Designing an antibody against a MobA-like NTP transferase domain

How does an antibody grip a surface where aromatic rings, exposed backbone and charges of both signs lie side by side? Each asks for a different partner, and any polar group that gets buried must be repaid for the water it loses. That is the problem posed by this site on a bacterial MobA-like NTP transferase domain-containing protein.

Target sequence: MTNIPHVLLAAGNSTRMGQPKQLLRWSNKSLIQFQVETILPTTEKLYVILGAYAELIQPLLKNYEVELIQFDEWEKGMGNSLAYGIQQILYSNPTIEGILISLIDQPLVATSHYLNMRATFKKGNNQIIASESGFGWSGVPALFDSYYFDELQKLSGEGGAKLILKKNEADSILINAGNTLIDMDTPEVYRKLLKKFSPQS

Starting antibody Fv: VH: QLQLQESGPGLVKPSETLTLTCTVSGGLDDNDQYLDVWIRQPPGKGLEWIGHINQSEKKYYNPSLKSRVTVSVDTSKNQFSLKLNSVAATDTALYYCARLISDENNKQTTIWGQGTLVTVSS VL: QSALTQPASVSGSPGQSITISCTGTSSDIGSGNSVSWYQQHPGKAPELMIYKVSNRPSGVSDRFSGSKSGNTASLTISGLQAEDEADYYCSSISSDIILVFGGGTKLTVL

Modelled complex:
Amino acid sequence: MTNIPHVLLAAGNSTRMGQPKQLLRWSNKSLIQFQVETILPTTEKLYVILGAYAELIQPLLKNYEVELIQFDEWEKGMGNSLAYGIQQILYSNPTIEGILISLIDQPLVATSHYLNMRATFKKGNNQIIASESGFGWSGVPALFDSYYFDELQKLSGEGGAKLILKKNEADSILINAGNTLIDMDTPEVYRKLLKKFSPQS
Amino acid sequence: QLQLQESGPGLVKPSETLTLTCTVSGGLDDNDQYLDVWIRQPPGKGLEWIGHINQSEKKYYNPSLKSRVTVSVDTSKNQFSLKLNSVAATDTALYYCARLISDENNKQTTIWGQGTLVTVSS
Amino acid sequence: QSALTQPASVSGSPGQSITISCTGTSSDIGSGNSVSWYQQHPGKAPELMIYKVSNRPSGVSDRFSGSKSGNTASLTISGLQAEDEADYYCSSISSDIILVFGGGTKLTVL
């Protein structure tokens, strides 16, 4: 059994959305609850990195088998939030063989996609398993072999893991995610996605 | 059948702003992924990407034009638009809008507008 | 501006095969899998012939094939026909940042 926790990044303040993205109604739940329920069947350990709205989000997650990591300096950027969370996870769990990273911003990514990424991963081979758009570029959700943990712990700024992914794109294994990689960053996109891609449709 | 059509001025004076609109009409599969793209072709020269916008409404621009260009979308009108500020004679070109489409089976197609010639002249 | 290098022209006789090269860098052609090829006849909009290095859209003849090795992508046209005479452009897109075109290659069918 491969020890690969899932890390869900949900630390931002949702400036372009105008309200806490994590708390948006998505079907009959909050977006963050829906995402947690999508991820939990795929992993033995789920970490949720919180920041701007930690106090509002924590009560919504109390009945789920998740571990919460609060990063108070979330304003420094997505890279800093992710680096902090990974540092905390690795300090407590030095035998981790890989980390699967996903974002609250991508509500359409399915349980089957995470399972496919995990099924493709082979530990100790310096792999990155990345999600591919229909146009051949790739990004998160992404699964990183422990080889990349030093780089992940040093992330900073707003780009998250993009530089690591871009640097290793030629050697990455790509899993097609199609239109499920749509980022939900604005009220217009939220309304459009809720109308077309409701979790109950 | 999905169709794209450019509209806007054919003549723009130097230092002014060029605004073009692309109207998307016809059927689109709701499961398709797409990018909405602006491309130009100066007379007798090759194709040049200007910028594009994806379904997440994220915008990307040619670095050589980034300081002068804005792409936008109006989903209620099925339109996307290009603004190019401070135009000069070197901006004279045939301007295309295009939609790059990938279906749920990752098969791609591209739909182009007919192109609209924009001349920058006093 | 072209960041990808193509030969200015290529020619061949009907029935022959020709190859058009597209050379970039490790960050666009070498590392990416989003190389496309477009065909443009005079007075017409470009048409997608190859995407993701080697895939053909529906309706594109299997005479058209794509490949890449290192920092160079290639379009091969077999069984050359008169209607293949056109301009050909390669393009690349990496992550969510940049779409670039090659300078174009004029194919003449003798």
């Amino acid at each position: 059994m491969t020890n690969i926790p899932h890390v869900l990044l949900a630390a931002g303040n949702s400036t372009r959305m105008g309200q806490p993205k994590q708390l948006l109604r998505w079907s009959n739940k909050s977006l963050i609850q829906f995402q947690v329920e999508t991820i939990l069947p795929t992993t033995e350990k789920l970490y949720v990195i919180l920041g701007a709205y930690a106090e509002l989000i924590q009560p919504l997650l109390k009945n789920y088998e998740v571990e919460l990591i609060q990063f108070d300096e979330w304003e420094k950027g997505m890279g800093n939030s992710l680096a902090y969370g990974i540092q905390q996870i690795l300090y407590s769990n030095p035998t981790i063989e890989g980390i699967l990273i996903s974002l609250i911003d991508q509500p359409l990514v399915a349980t089957s996609h995470y399972l496919n990424m995990r099924a493709t991963f082979k530990k100790g081979n310096n792999q990155i398993i990345a999600s591919e758009s229909g146009f051949g570029w790739s990004g998160v959700p992404a699964l990183f072999d422990s080889y990349y943990f030093d780089e992940l712990q040093k992330l900073s700024g707003e780009g998250g893991a993009k530089l690591i992914l871009k640097k290793n794109e030629a050697d990455s294994i790509l899993i097609n995610a199609g239109n499920t990689l749509i980022d939900m960053d604005t009220p217009e996109v939220y309304r459009k996605l809720l109308k077309k891609f409701s979790p109950q449709s | 059948q999905l169709q794209l059509q450019e509209s806007g001025p054919g003549l723009v004076k130097p230092s002014e702003t060029l605004t073009l609109t692309c109207t998307v009409s016809g059927g689109l599969d709701d499961n398709d992924q797409y990018l909405d793209v602006w491309i130009r072709q100066p007379p007798g020269k090759g194709l040049e990407w200007i910028g594009h916008i994806n379904q997440s409404e994220k915008k990307y621009y040619n670095p050589s034009l980034k300081s002068r260009v804005t792409v936008s979308v109006d989903t209620s009108k099925n339109q996307f638009s290009l603004k190019l500020n401070s135009v000069a004679a070197t901006d004279t070109a045939l301007y295309y809008c295009a939609r790059l489409i990938s279906d749920e089976n990752n098969k791609q197609t591209t739909i182009w507008g007919q192109g609209t010639l924009v001349t920058v002249s006093s | 501006q072209s960041a990808l290098t193509q030969p200015a022209s290529v020619s061949g006789s009907p029935g022959q095969s020709i190859t058009i090269s597209c050379t970039g860098t490790s960050s666009d052609i070498g590392s990416g899998n989003s190389v496309s090829w477009y065909q443009q006849h005079p007075g017409k909009a470009p048409e997608l012939m190859i995407y993701k290095v080697s895939n053909r859209p529906s309706g594109v003849s299997d005479r058209f094939s794509g490949s890449k090795s290192g920092n160079t992508a290639s379009l091969t046209i077999s069984g050359l026909q008169a209607e293949d005479e056109a301009d050909y452009y390669c393009s690349s897109i990496s992550s969510d940042i940049i779409l670039v075109f090659g300078g174009g290659t004029k194919l003449t069918v003798l």

All structures and binding effects here are model predictions, so experiments might show otherwise. Antibody residues are marked VH or VL and numbered sequentially along each chain; unmarked residues belong to the target. Each variant is built on and compared with the baseline, the best design so far.

1. Binding after VH Q33S/Q55L is predicted to improve. In CDR-H1, serine gives up glutamine's hydrogen bonds to the G134 and G178 backbone and rests only against N179. In CDR-H2, leucine keeps the contact with I182, reaches N179 and adds a backbone hydrogen bond with K192. A nonpolar partner plausibly suits I182, though neither swap is tested alone. Both enter the baseline.

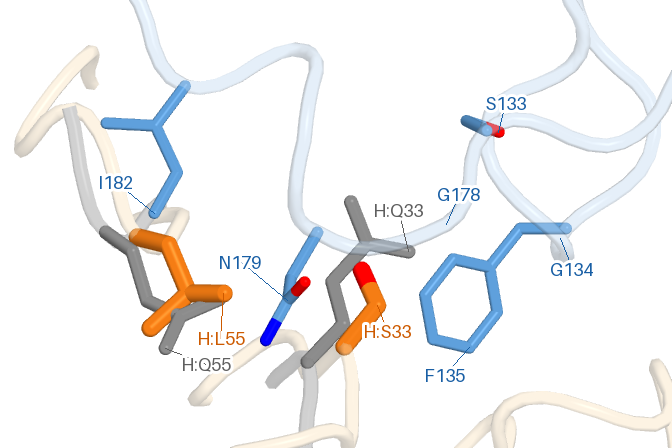
VH Q33S/Q55L near G134, F135, G178, N179 and I182, with old side chains gray, new ones orange and target residues blue. Dashes in these pictures mark polar contacts in a single prediction; some don't hold up in repeat predictions, and the text doesn't count them.

2. With VL N33S/K52T/S95D, predicted binding deteriorates sharply. VL D95 in CDR-L3 gains a salt bridge to K166, while VL S33 in CDR-L1 loses a faint touch on G136. In CDR-L2, threonine forfeits the lysine's salt bridge to E132, hydrogen bond to the G134 backbone and packing against G134 and F135. That is probably the main cost, and the baseline stays.

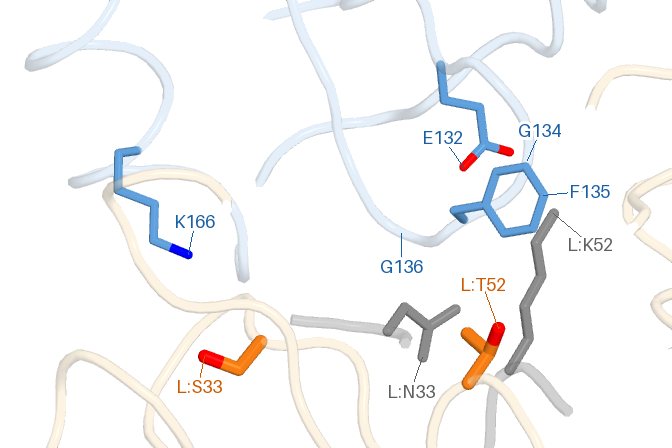
VL K52T and VL N33S, shown with E132, G134, F135, G136 and K166.

3. The predicted outcome of VH I101L/S102H is a large loss of binding. In CDR-H3, VH residue 101 only grazes F135 either way. Histidine still lies against G134 and F135 but lacks serine's hydrogen bond to the G134 backbone, and the loop's bonds to N176 and E132 disappear. The ring may be too bulky here. Neither swap is kept.

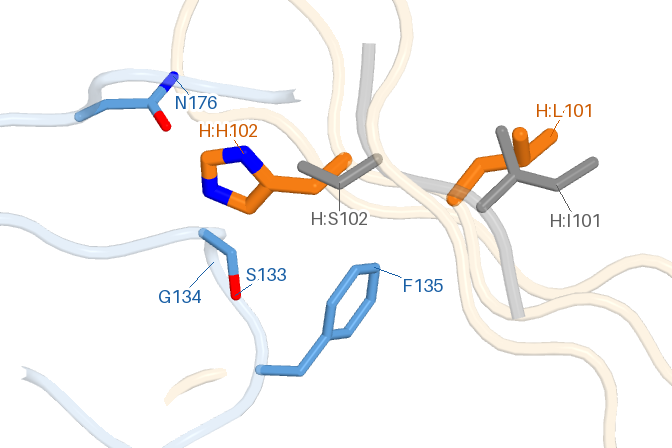
VH I101L/S102H beside S133, G134, F135 and N176.

4. Binding after VH E57K is predicted to fall steeply. This CDR-H2 glutamate sits against V189 and forms a salt bridge with K192, so lysine would likely turn attraction into repulsion. The variant cannot be placed reliably on the target, leaving its contacts unknown. Glutamate stays.

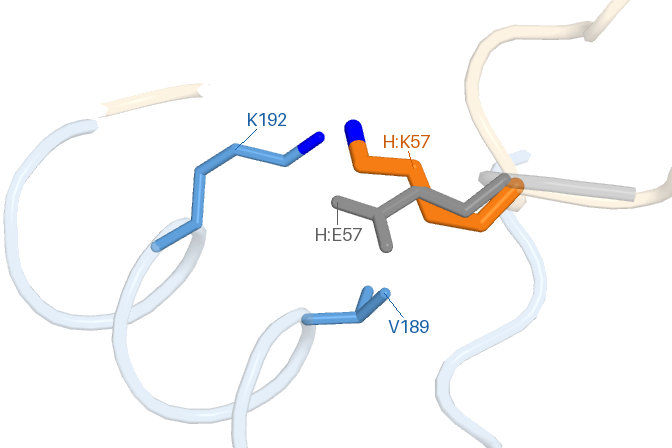
VH E57K laid onto the baseline's pose, near V189 and K192.

5. With VH L35W, modelled binding deteriorates badly. The CDR-H1 leucine nestles against F135 and W137, whereas the tryptophan variant has no trustworthy bound arrangement. Both side chains are hydrophobic, so size or shape is the likely problem, and leucine is retained.

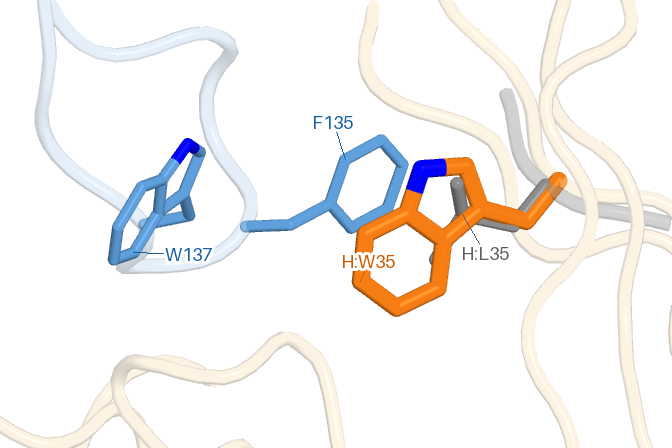
VH L35W beside F135 and W137.

6. The expected outcome of VH L55D/S102G with VL S34L is a large loss of binding. In the baseline, VH L55 contacts N179 and I182, VH S102 bonds to the G134 backbone, and VL S34 in CDR-L1 skims F135 and G136. The new contacts are uncertain. Charge beside I182, a missing hydroxyl or added bulk could each hurt, and all three swaps are dropped.

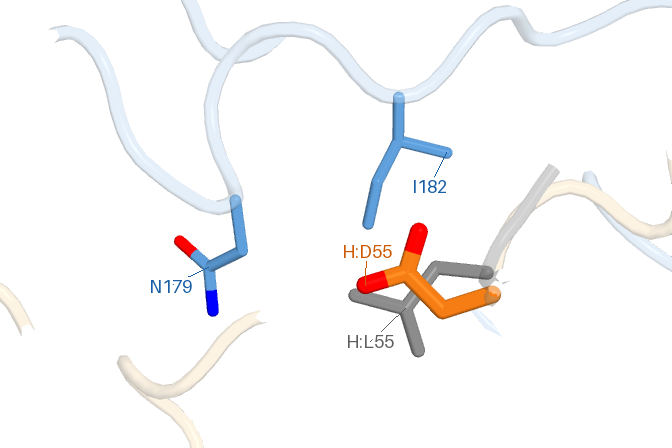
VH L55D laid onto the baseline's pose, near N179 and I182.

7. Binding after VH D103H is predicted to be about the same. The CDR-H3 aspartate only brushes N176, and histidine makes no lasting contact. Hydrogen bonds from VH E104 to N176 and VH N106 to E132 vanish, as does VL K52's contact with F135, suggesting that these contribute little. The baseline is unchanged.

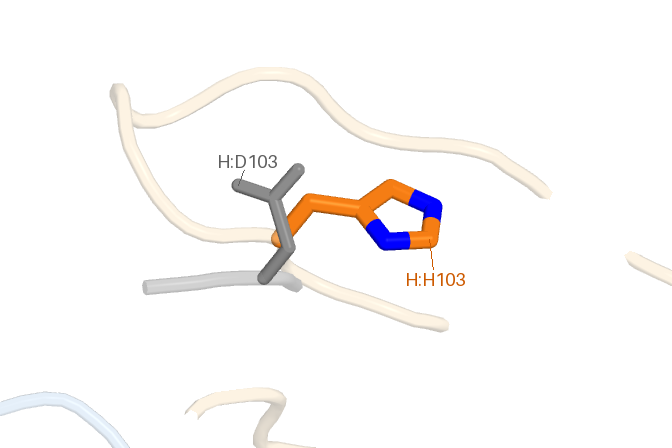
VH D103H, with no target residue close enough to draw.

8. With VH S102F and VL G30L, computed binding drops far below the baseline. Phenylalanine removes the hydroxyl that bonds to G134, while leucine replaces a CDR-L1 glycine just within reach of A170. No dependable pose emerges. Crowding at VH position 102 would echo the histidine variant, but losing a flexible glycine may also matter. Both swaps are discarded.

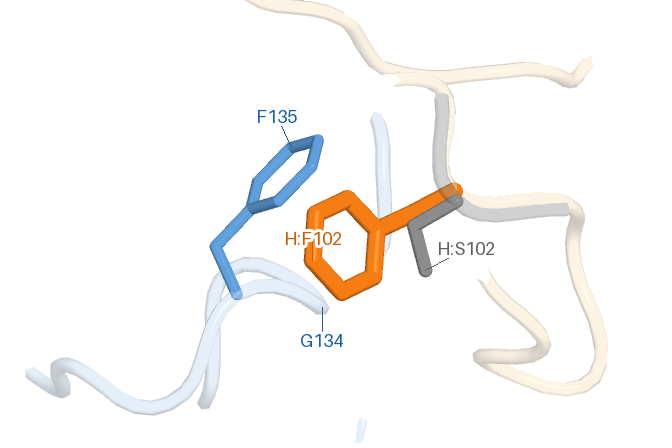
VH S102F laid onto the baseline's pose, beside G134 and F135.

9. The predicted outcome of VH S33Y is a loss of binding. Serine touches only N179, while tyrosine also spreads over S133, F135 and G178. Meanwhile, VH S102 loses its bond to G134 and VL K52 comes off F135. The ring may gain its extra surface by disturbing the surrounding fit, so more contact need not help. Serine remains.

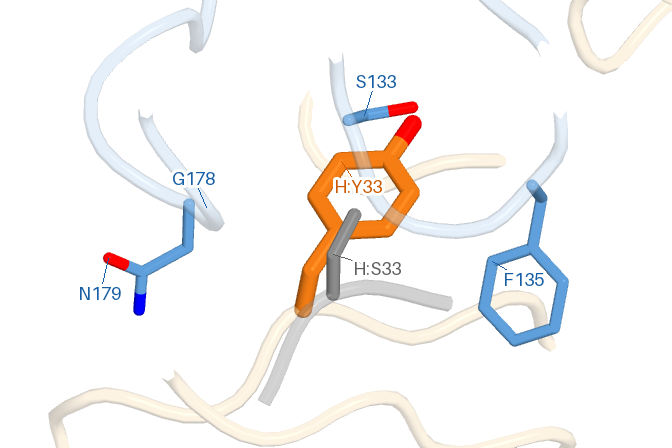
VH S33Y among S133, F135, G178 and N179.

10. Binding after VL S31L is predicted to weaken. This CDR-L1 serine shares a backbone-to-backbone hydrogen bond with A170, which leucine hardly reaches. Leucine has the same backbone groups, so its larger side chain presumably shifts the loop out of position. The swap is not kept.

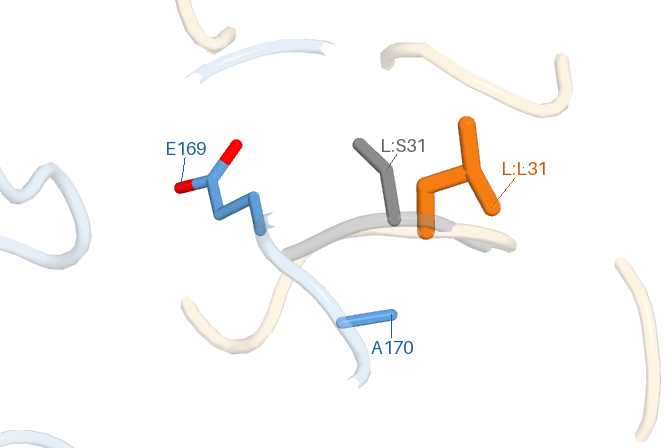
VL S31L next to E169 and A170.

11. With VH N54Q, predicted binding improves over the baseline. The CDR-H2 asparagine has no stable target contact, while glutamine, one carbon longer, just reaches W137. VL N33 gains a backbone-to-backbone hydrogen bond with G136, and VL S34 settles against that glycine, although VH loses hydrogen bonds to N179 and D183. The benefit may come from this reseating more than from the light touch on W137. The swap carries forward.

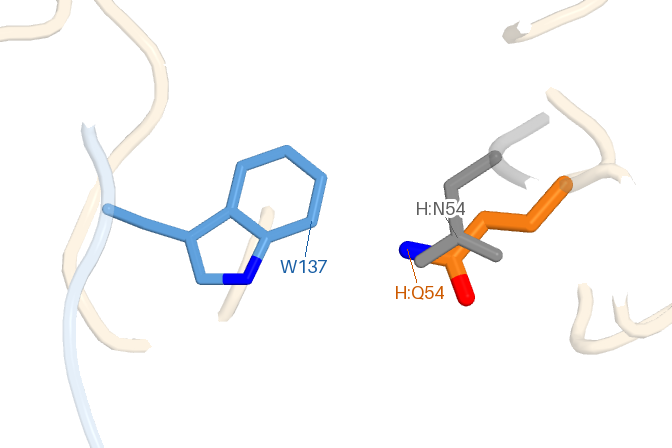
VH N54Q beside W137.

12. The modelled outcome of VH S33D is a gain in binding. Aspartate keeps serine's contact with N179 and adds F135 and I182, with no salt bridge. It seems to fill the space without tyrosine's bulk. The VH S102 bond to G134 disappears here too, so that loss alone is unlikely to explain tyrosine's result. Aspartate joins the baseline.

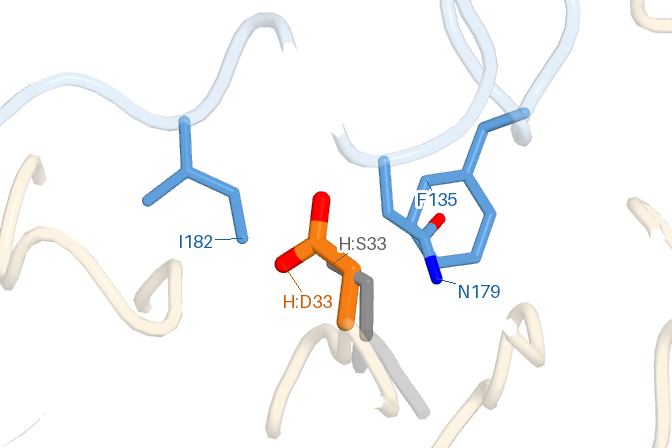
VH S33D with F135, N179 and I182.

13. Binding after VL N33D is expected to hold steady. The backbone bond with G136 survives, but asparagine's hydrogen bond to E132 gives way to a close meeting of two negative charges. That looks unfavorable, and the contacts do not explain why it is tolerated. The baseline keeps asparagine.

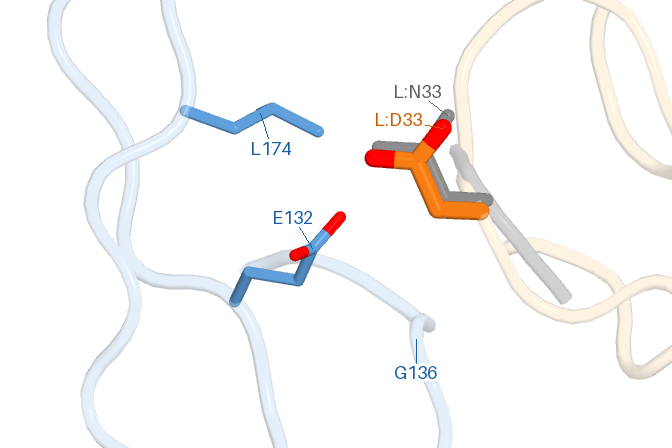
VL N33D near E132, G136 and L174.

14. With VH D29S/D103Q and VL I29V, computed binding improves. Position 29, in the first CDR of each chain, makes no steady contact before or after. VH D103, by now sharing a backbone hydrogen bond with N179, becomes a glutamine that only grazes it. Elsewhere, VH D32 trades a backbone bond to K196 for a salt bridge, VH N31 switches its backbone bond from N179 to K192, and VH Q54 closes onto W137. The gain looks indirect and cannot be assigned to one swap. All three are kept.

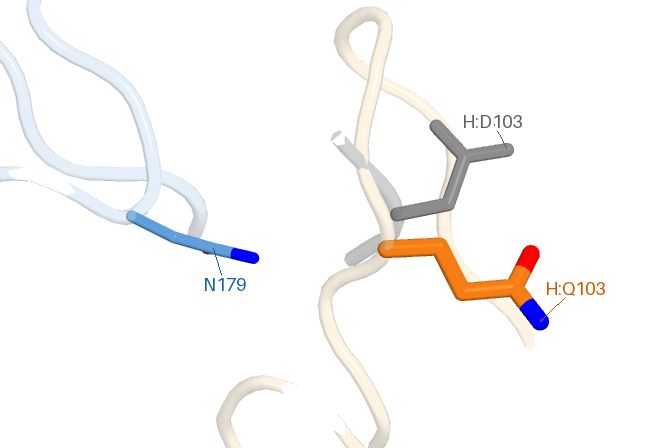
VH D103Q beside N179.

15. The predicted outcome of VH N31D is a large loss of binding. This CDR-H1 residue moves its backbone bond from K192 to K196 and leans against that lysine. The VH D32 salt bridge to K196 is lost, along with VH E57's bond to the T186 backbone and VL N33's packing against E132. An extra acid may compete with its neighbor and displace the loop. Asparagine stays.

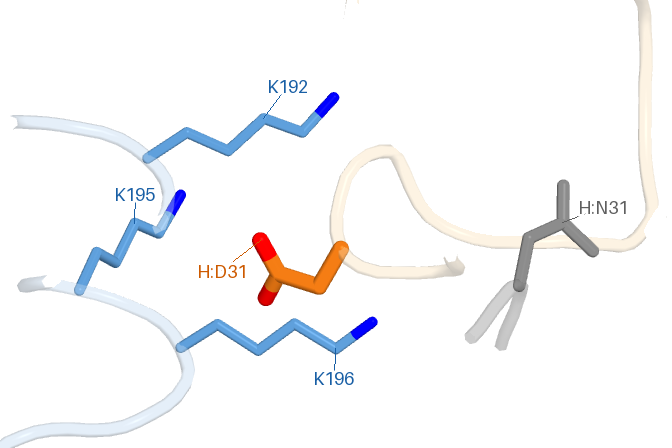
VH N31D near K192, K195 and K196, with the baseline antibody laid onto the new pose.

The best design overall is variant 14, which carries VH D29S/Q33D/N54Q/Q55L/D103Q and VL I29V and is predicted to bind far better than the start.

Its sequence: VH: QLQLQESGPGLVKPSETLTLTCTVSGGLSDNDDYLDVWIRQPPGKGLEWIGHIQLSEKKYYNPSLKSRVTVSVDTSKNQFSLKLNSVAATDTALYYCARLISQENNKQTTIWGQGTLVTVSS VL: QSALTQPASVSGSPGQSITISCTGTSSDVGSGNSVSWYQQHPGKAPELMIYKVSNRPSGVSDRFSGSKSGNTASLTISGLQAEDEADYYCSSISSDIILVFGGGTKLTVL

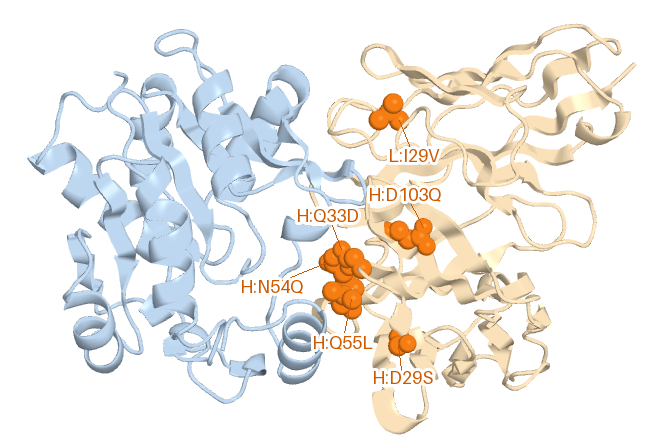
The whole final complex, with the target pale blue, the antibody pale orange and side chains that differ from the start as orange spheres.

So what does this target want? The predictions favor modestly sized side chains around its hydrophobic residues. VH L35 meets F135 and W137, VH Q54 and VL I93 and I97 also cover W137, VH D33 fits against F135 and I182, and VH L55 lies on I182 and V189. Polar residues flank them: VH Q108 bonds to the G134 backbone, VH S102 to N179 and VL S31 to E169.

Around that center, the favored design pairs opposite charges: VL K52 with E132, VH K58 with D183 and D185, VH D32 with K196, and VL D96 with K166. Only the first of these antibody residues is ever swapped, and never alone. VH E57, which ends up hydrogen-bonded to D185 and T186, is strongly preferred over lysine.

The predictions argue against large aromatics at VH positions 33 and 35, leucine at VL position 31 and aspartate at VH position 31, despite the lysines near it. Every variant replacing VH S102 also fares badly, though each includes other swaps, so a small hydroxyl side chain remains the best-supported choice there.